Q: What is the target?

A: It is indolepyruvate oxidoreductase from Candidatus Nealsonbacteria, possibly just one domain of it. The site is largely helical, with neighbouring loops and a little strand. Nothing here is measured: the structures and outcomes all come from a computational model.

Q: Here is the target sequence: MSAGEFVLYWRKNKINNMAKSFNIITSGTGGQGLITLLQIIAEAALLEGFDVKTSELHGLSQRGGSVETHIRFGNKVYSPLVSLGSADLILSLEISEALKMLFYASPKTVFVINKNLISYPGGFEEKKLIQKIKNFGKGSKYIIPASEICQKELGKEVVSGIYLLSYAVHKNLIPLKPKSILKAVSKVVPEKYLDLNKKAFELAKK

The starting binder is a nanobody, numbered sequentially along its chain: QVQLVETGGGLVQPGGSLRLSCTASGFTIKDYIMTWYRQAPGKQRELVAVISPSGTRTNYTDSVRGRFTISRDNTKNMVYLQMNSLKPEDTAVYYCNVLTGDSWGQGTQVTVSS

Structure prediction before any mutation:
């Protein structure tokens, strides 16, 4: 079963899986808009009538600025934290931060990763980090140059999170409707930046 | 400078146990996510287990879950892999590393003969 087929199956059978939630981990560094991304996903899930719980964790590694968020939604969610090995989707804005989320990954976990590596002293080769992610499990790995695309097409790489979320939703990797995500963007994003974020959302459709 | 030395490998019968040790020098592991990898002949190196800096979070590849246990002792600068219920398919050279690391030690050979 492909990742897209699983998401469609999950939506069809959510009553039969009442105790099971859809579990998302997002990751990256400070300033990449991970909290805004969490808010948009949570709001979209609420708009679709799901119970939702979220959590934020900061500073999990020696490299300061690491951010990890947990988003769980379903018919009833009892805990804000994704259990170890139970993530359905890992959505990351930075390659090394994606690799750090392997604690939450199962063999079936889907990865949607912005092809972005923020260098620091003693930094690691991008190609080798990507290979480590690709070698984990059998779940699909989508490594997308969202920052590069957003910079080139819109002049603003800061909307790469919205681009990546739109990519995932339109690929049926998250059981949320594109319309709900777009409504959530309108509710969460300040009016000044709304047009830019909507453009990023539409750009990811191809 | 940075070194990782793996020990504790050997020849063992199916169903047996081994405890691997990894001694780190040239840096302190306390702030790093540590891993065990393995490489069977002719295959790519694969992640086996991962442990958080504090030791409170772990994960494993499916083929070893429930049989292997990763642990660490930050005061001794060491990482361990307890391997129980060993199978012939566990035969490999085992390596420890920092999760993002690309410098490898010699590894320690584990051979499980059927």
């Amino acid at each position: 079963m492909s990742a897209g087929e699983f998401v469609l199956y999950w939506r069809k059978n959510k009553i039969n899986n009442m105790a099971k939630s859809f579990n998302i981990i997002t990751s990256g560094t400070g300033g990449q808009g991970l909290i805004t991304l969490l808010q948009i996903i949570a709001e979209a899930a609420l708009l679709e009538g799901f119970d939702v719980k979220t959590s934020e964790l900061h500073g999990l590694s020696q490299r300061g600025g690491s951010v990890e968020t947990h988003i769980r939604f379903g018919n009833k969610v009892y805990s804000p934290l994704v259990s170890l090995g139970s993530a359905d989707l890992i959505l990351s804005l930075e390659i090394s931060e994606a690799l750090k989320m392997l604690f939450y990954a199962s063999p079936k976990t889907v990865f949607v990763i912005n092809k972005n590596l923020i260098s620091y002293p003693g930094g690691f080769e991008e190609k080798k980090l990507i290979q480590k992610i690709k070698n984990f499990g059998k779940g699909s790995k989508y490594i997308i140059p969202a920052s590069e695309i957003c910079q080139k097409e819109l002049g603003k790489e800061v909307v790469s999170g919205i681009y990546l979320l739109s990519y995932a939703v339109h690929k049926n990797l998250i059981p949320l409707k594109p319309k709900s995500i777009l409504k959530a963007v309108s509710k969460v994003v300040p009016e000044k930046y709304l047009d830019l974020n909507k453009k990023a959302f539409e750009l990811a459709k191809k | 400078q940075v070194q990782l030395v793996e020990t504790g490998g050997g020849l063992v019968q199916p169903g047996g146990s081994l405890r691997l040790s990894c001694t780190a020098s040239g840096f302190t592991i306390k702030d790093y996510i540590m891993t065990w990898y393995r490489q069977a002949p002719g295959k790519q190196r694969e992640l086996v287990a991962v442990i958080s800096p504090s030791g409170t979070r772990t994960n494993y590849t499916d083929s070893v879950r429930g049989r292997f246990t990763i642990s660490r002792d930050n005061t001794k600068n060491m990482v361990y892999l307890q391997m129980n219920s060993l199978k012939p398919e566990d035969t490999a050279v085992y390596y420890c590393n920092v999760l993002t690391g690309d410098s490898w030690g010699q590894g320690t050979q584990v051979t499980v003969s059927s």

How do they meet?

A: The binder's CDR2 gathers around target F103, while its CDR3 lies near target L99, F124, K128 and K132.

Q: The first round is Y32E in CDR1. Binder Y32 rests against target Q62 and hydrogen-bonds to it. Is the change likely to strengthen binding?

A: Yes, likely, and it becomes the running best. E32 has no lasting contact with the target, and the hydrogen bond from binder Y37 to target K132 also goes, so the contacts don't explain the gain.

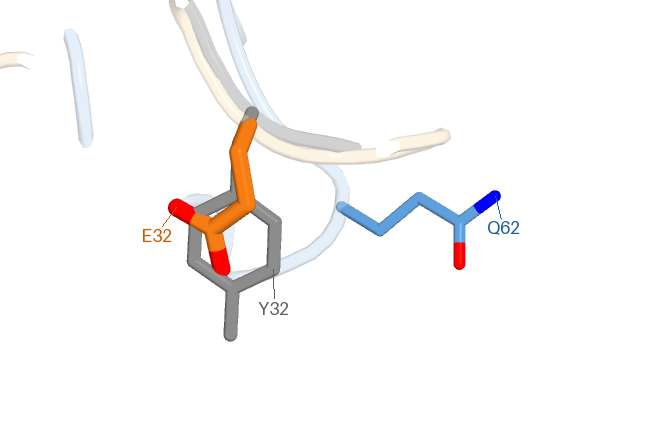
Y32E near target Q62, with the old side chain gray, the new one orange and target residues blue. Here and below, any dashes link polar atoms that lie close in one sampled model; the text goes by what most predictions agree on, which may be fewer bonds.

Q: Binder L99 in CDR3 lies against target L99 and K100, and its backbone hydrogen-bonds to target K132. What is your best estimate: does L99E strengthen, weaken or preserve binding?

A: It weakens it greatly, by this estimate. The model finds no reliable placement for the binder. Burying a charge against the target's leucine is probably too costly.

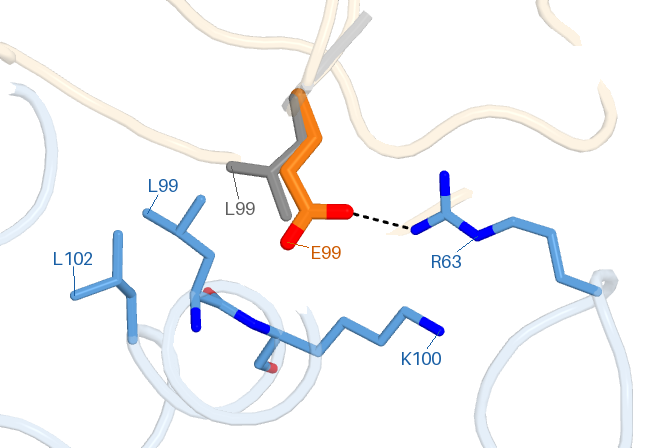
L99E with target R63, L99, K100 and L102.

Q: Binder T100, also in CDR3, touches target F124 and L129. Is the interaction likely to be reinforced by T100Y?

A: No, likely undermined. Tyrosine keeps those contacts, reaches target S96, L99 and K100, and hydrogen-bonds to the S96 backbone. The added contacts don't account for a loss, though the rigid ring and its hydroxyl may fit awkwardly.

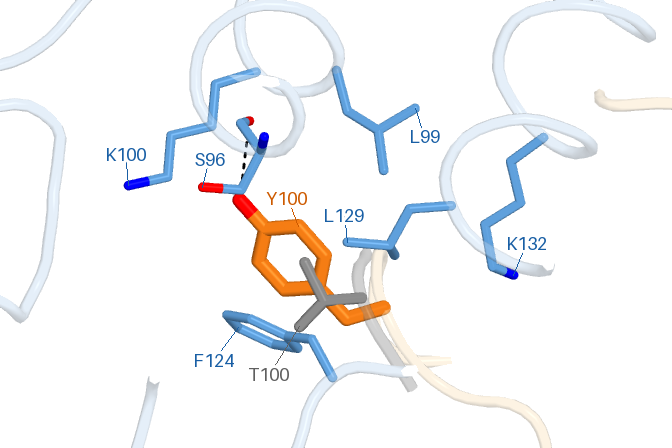
T100Y with target S96, L99, K100, F124, L129 and K132.

Q: The next CDR3 residue, G101, makes a backbone hydrogen bond to target K132. Does G101S make the binder bind better?

A: No, predicted binding stays about the same. The bond survives, although binder T100 loses touch with target L129. A backbone bond needs no particular side chain, which may be why serine is tolerated.

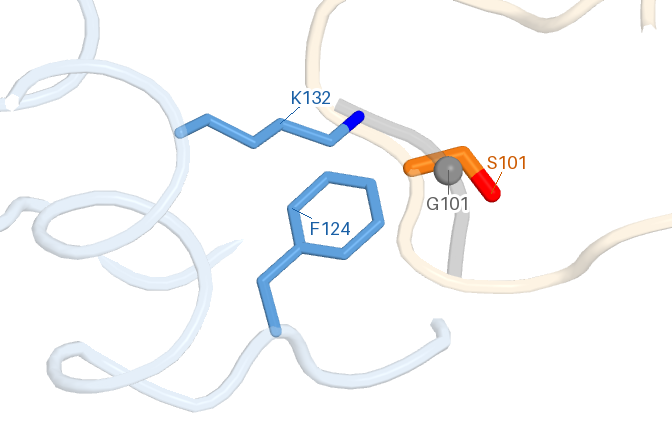
G101S with target F124 and K132.

Q: In CDR2, binder S52 sits against target F103. Comment on whether S52N favours or disfavours binding.

A: It is predicted to disfavour binding. Asparagine still meets F103, but binder T100 loses target F124. The larger polar group may nudge the binder out of position.

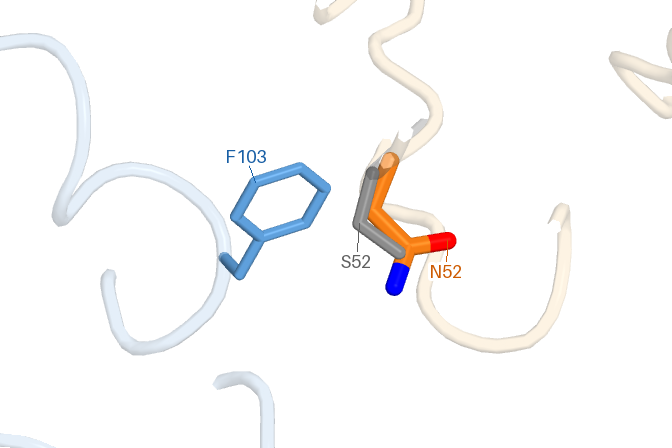
S52N beside target F103.

Q: Is S52F, replacing that same serine beside target F103, likely to strengthen binding?

A: No, it probably weakens it severely, and no trustworthy complex emerges. Aromatic rings can stack well, but both replacements suggest there is little room here.

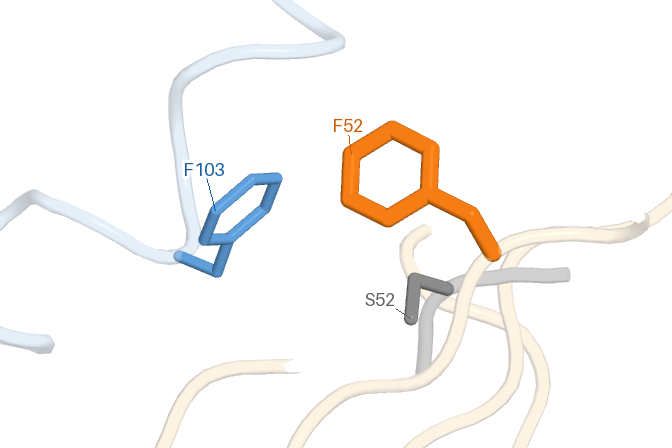
S52F beside target F103.

Q: Binder N59 in CDR2 hydrogen-bonds to the backbone of target L102, F103 and A105, and leans on F103. Would you estimate that N59M strengthens, weakens or preserves binding?

A: Preserves it, by this estimate, so the running best stands. Methionine trades those bonds for nonpolar contact with target L102, F103 and F136. Binder N97 and V98 gain hydrogen bonds to target K132, and binder T100 reaches target S96. However, the salt bridge from binder R57 to target E68 goes, as do the contacts of binder D62 with target P107 and binder L99 with target K100. Gains and losses seem to cancel.

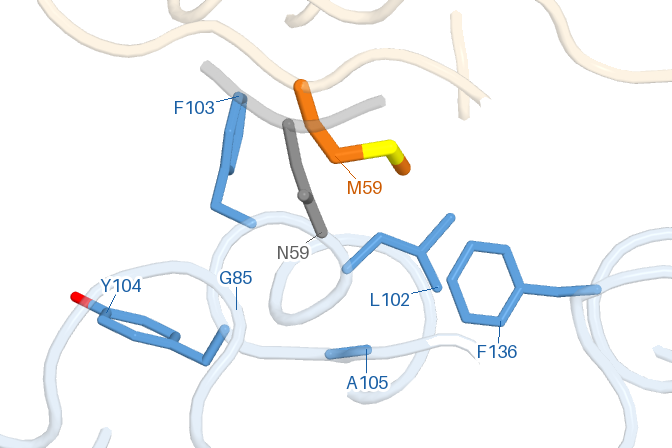
N59M with target L102, F103, A105 and F136.

Q: Back to binder L99, which touches target L99 and K100 and bonds to K132. Is the interaction likely to be reinforced by L99F?

A: No, likely badly undermined, with no dependable binding arrangement. Phenylalanine is hydrophobic too, so the trouble is presumably its size or flat shape.

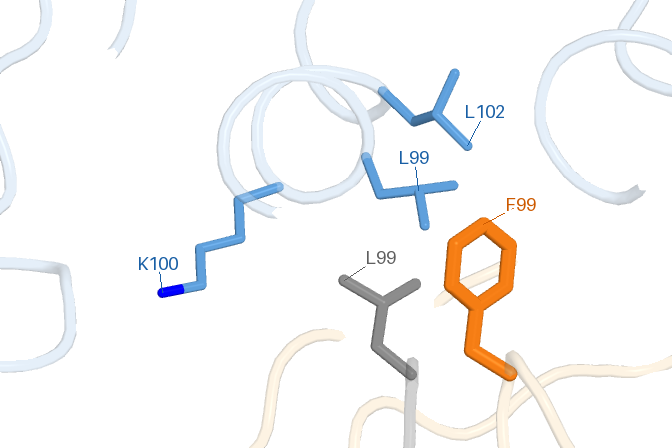
L99F with target L99, K100 and L102.

Q: Does L99Q, replacing the same leucine against target L99 and K100, make it bind better?

A: No, it is predicted to bind far worse. Glutamine still touches target L99, hydrogen-bonds to its backbone and keeps the K132 bond. Binder Y37 and V98 gain contacts with target K132, and binder R45 with target N135. But position 99 loses target K100, binder R57 loses its salt bridge, and binder T100 loses target L129. The spot seems to need both leucine's shape and its nonpolar character.

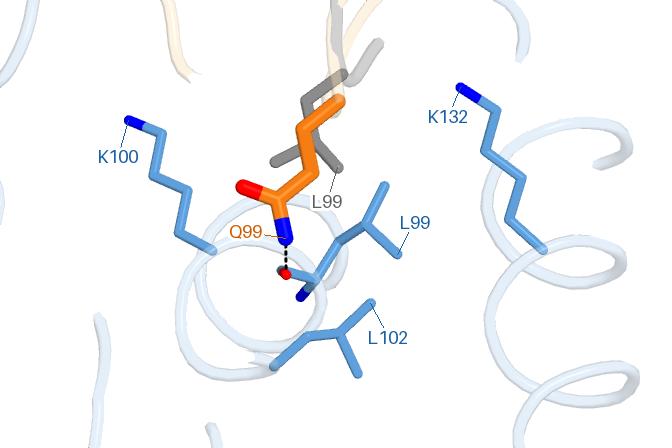
L99Q with target L99, K100, L102 and K132.

Q: Binder T28 in CDR1 makes no sustained contact with the target. Does T28P favour or disfavour binding?

A: It is predicted to do neither. Proline stays clear of the target too, and any stiffening of the loop seems unimportant.

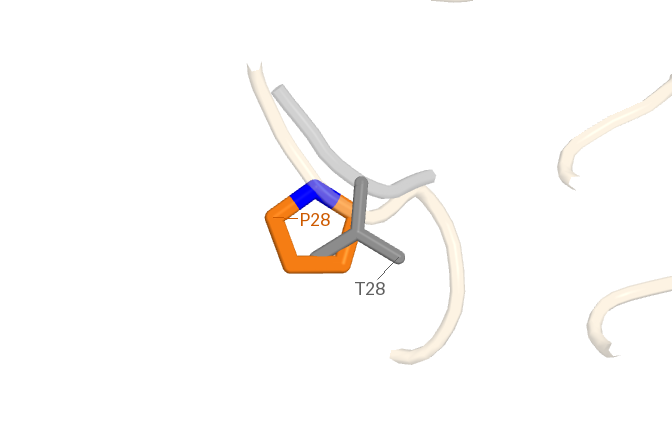
T28P, with no target residue close enough to be drawn.

Q: Is N59G, removing the binder side chain that bonds to the target backbone around F103, likely to strengthen binding?

A: No, it probably weakens it sharply, and the model cannot settle on a complex. Methionine can apparently substitute packing for the hydrogen bonds, whereas glycine offers neither and may loosen the backbone.

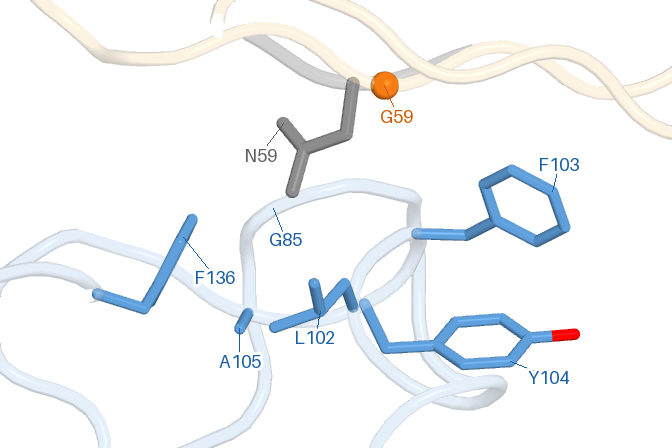
N59G with target L102, F103, A105 and F136.

Q: Binder V50 in CDR2 presses against target F103. What is your best estimate for V50Y: stronger, weaker or preserved binding?

A: Much weaker, by this estimate. No convincing docked structure appears. A broad, rigid ring probably crowds F103.

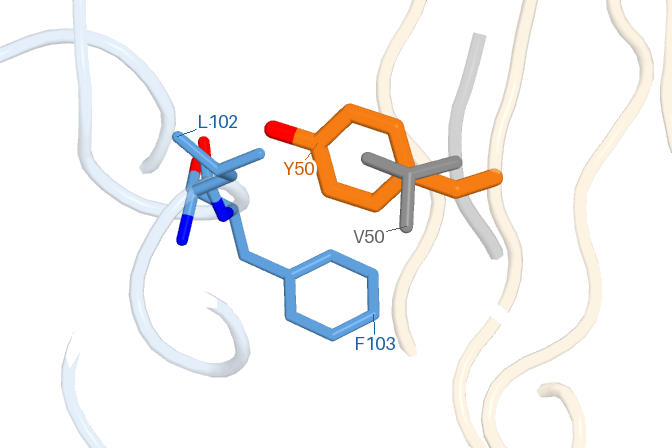
V50Y with target L102 and F103.

Q: Is the interaction likely to be reinforced by V50M, at that same contact with target F103?

A: Yes, likely reinforced, and it joins Y32E in the running best. Methionine keeps F103 and also reaches target L102, although binder R57 loses contact with target L84. A slim, flexible side chain can plausibly fill space that tyrosine cannot fit.

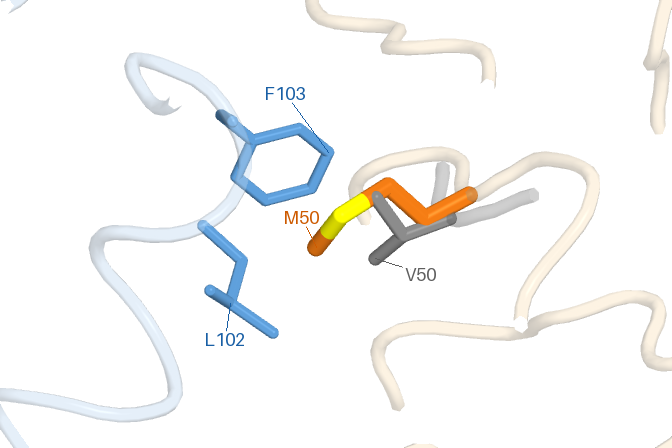
V50M with target L102 and F103.

Q: Binder T58 in CDR2 only grazes target L84 and F103. Does T58P make it bind better?

A: No, it is predicted to bind worse. Proline brushes only L84. Binder N59 gains target L84, and binder N97 and V98 bond to target K132. But binder S52 loses target F103, R57 loses its salt bridge, and N59 loses its bond to target L102. Proline may distort the backbone that positions these neighbours.

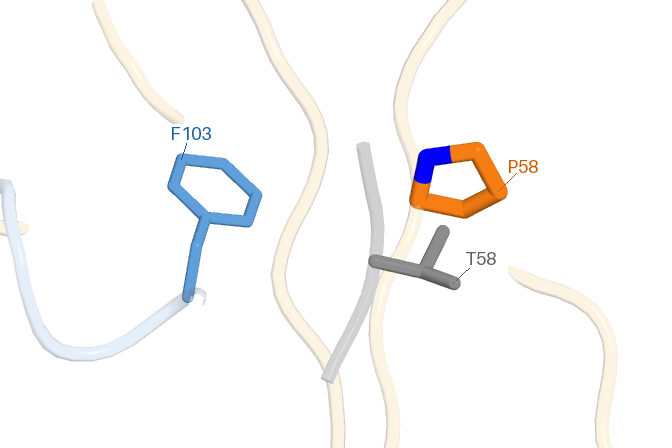
T58P near target F103.

Q: In the running best, binder T100 touches target F124. Comment on whether T100L favours or disfavours binding.

A: It is predicted to favour binding, and it is carried forward. Leucine contacts target S96, L99, K100 and F124. Tyrosine reaches these too, so the difference is probably the fit of a smaller, wholly nonpolar side chain. Binder N97 and V98 also bond to target K132, but those bonds appear in neutral and weaker variants as well.

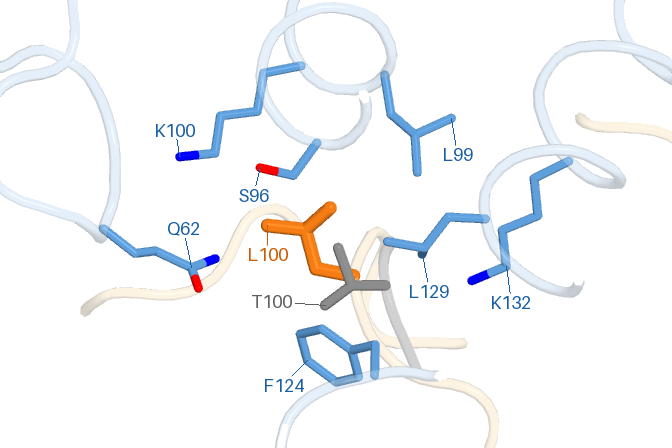
T100L with target S96, L99, K100, F124, L129 and K132.

Q: Binder E32 has no persistent target contact. Is E32H likely to strengthen binding?

A: No, it is probably neutral, so E32 stays. Histidine makes no lasting contact either. The earlier gain may therefore owe more to removing tyrosine than to adding a negative charge.

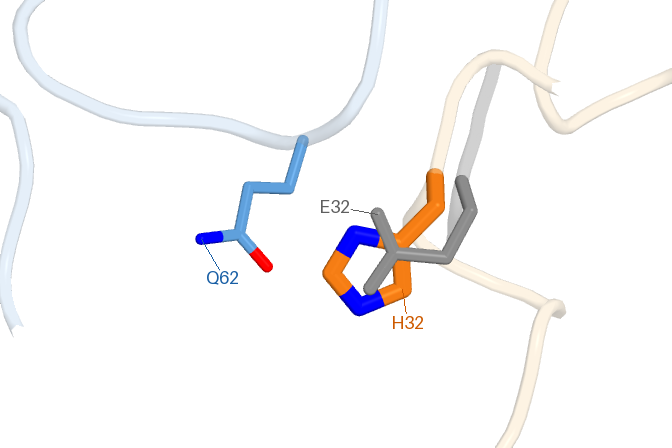
E32H near target Q62.

Q: Which design is best overall?

A: Y32E+V50M+T100L, which is predicted to bind far better than the start and has a confidently modelled interface.

Its sequence is: QVQLVETGGGLVQPGGSLRLSCTASGFTIKDEIMTWYRQAPGKQRELVAMISPSGTRTNYTDSVRGRFTISRDNTKNMVYLQMNSLKPEDTAVYYCNVLLGDSWGQGTQVTVSS

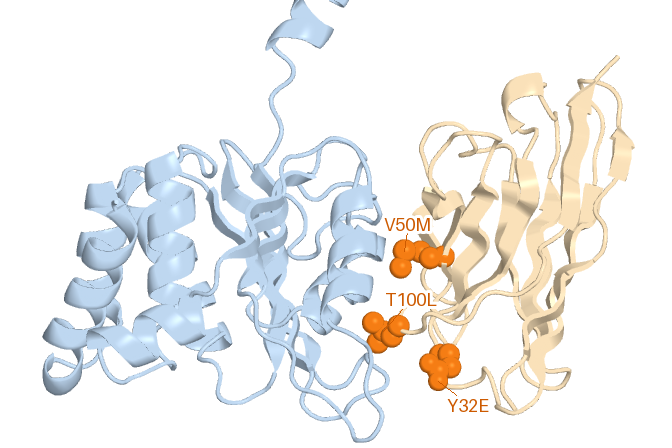
The whole final complex, with the target pale blue, the binder pale orange and the side chains that differ from the start as orange spheres.

Q: What does this target want from a binder?

A: The predictions favour a close fit around target F103, made by binder I33, a flexible nonpolar M50, a small S52 and N59. Position 59 needs a side chain that either bonds to the target backbone or packs against this patch. Binder R57 adds a salt bridge to target E68 and a hydrogen bond to Y104, while framework L47 and D62 touch target F136 and P107. Those residues and I33 are never varied, so their importance is untested.

In CDR3, the predictions favour leucines at 99 and 100 against the patch formed by target L99, K100 and F124. Around them, binder N97 and the backbone of V98, L99 and G101 hydrogen-bond to target K132, and binder D102 forms a salt bridge with target K128. In CDR1, glutamate or histidine is preferred over tyrosine at 32.

They argue against the aromatic rings tried at binder positions 50, 52, 99 and 100, a larger residue at 52, polar or charged residues at 99, proline at 58 and glycine at 59. Here, a side chain that fits appears to matter more than one that simply adds contacts.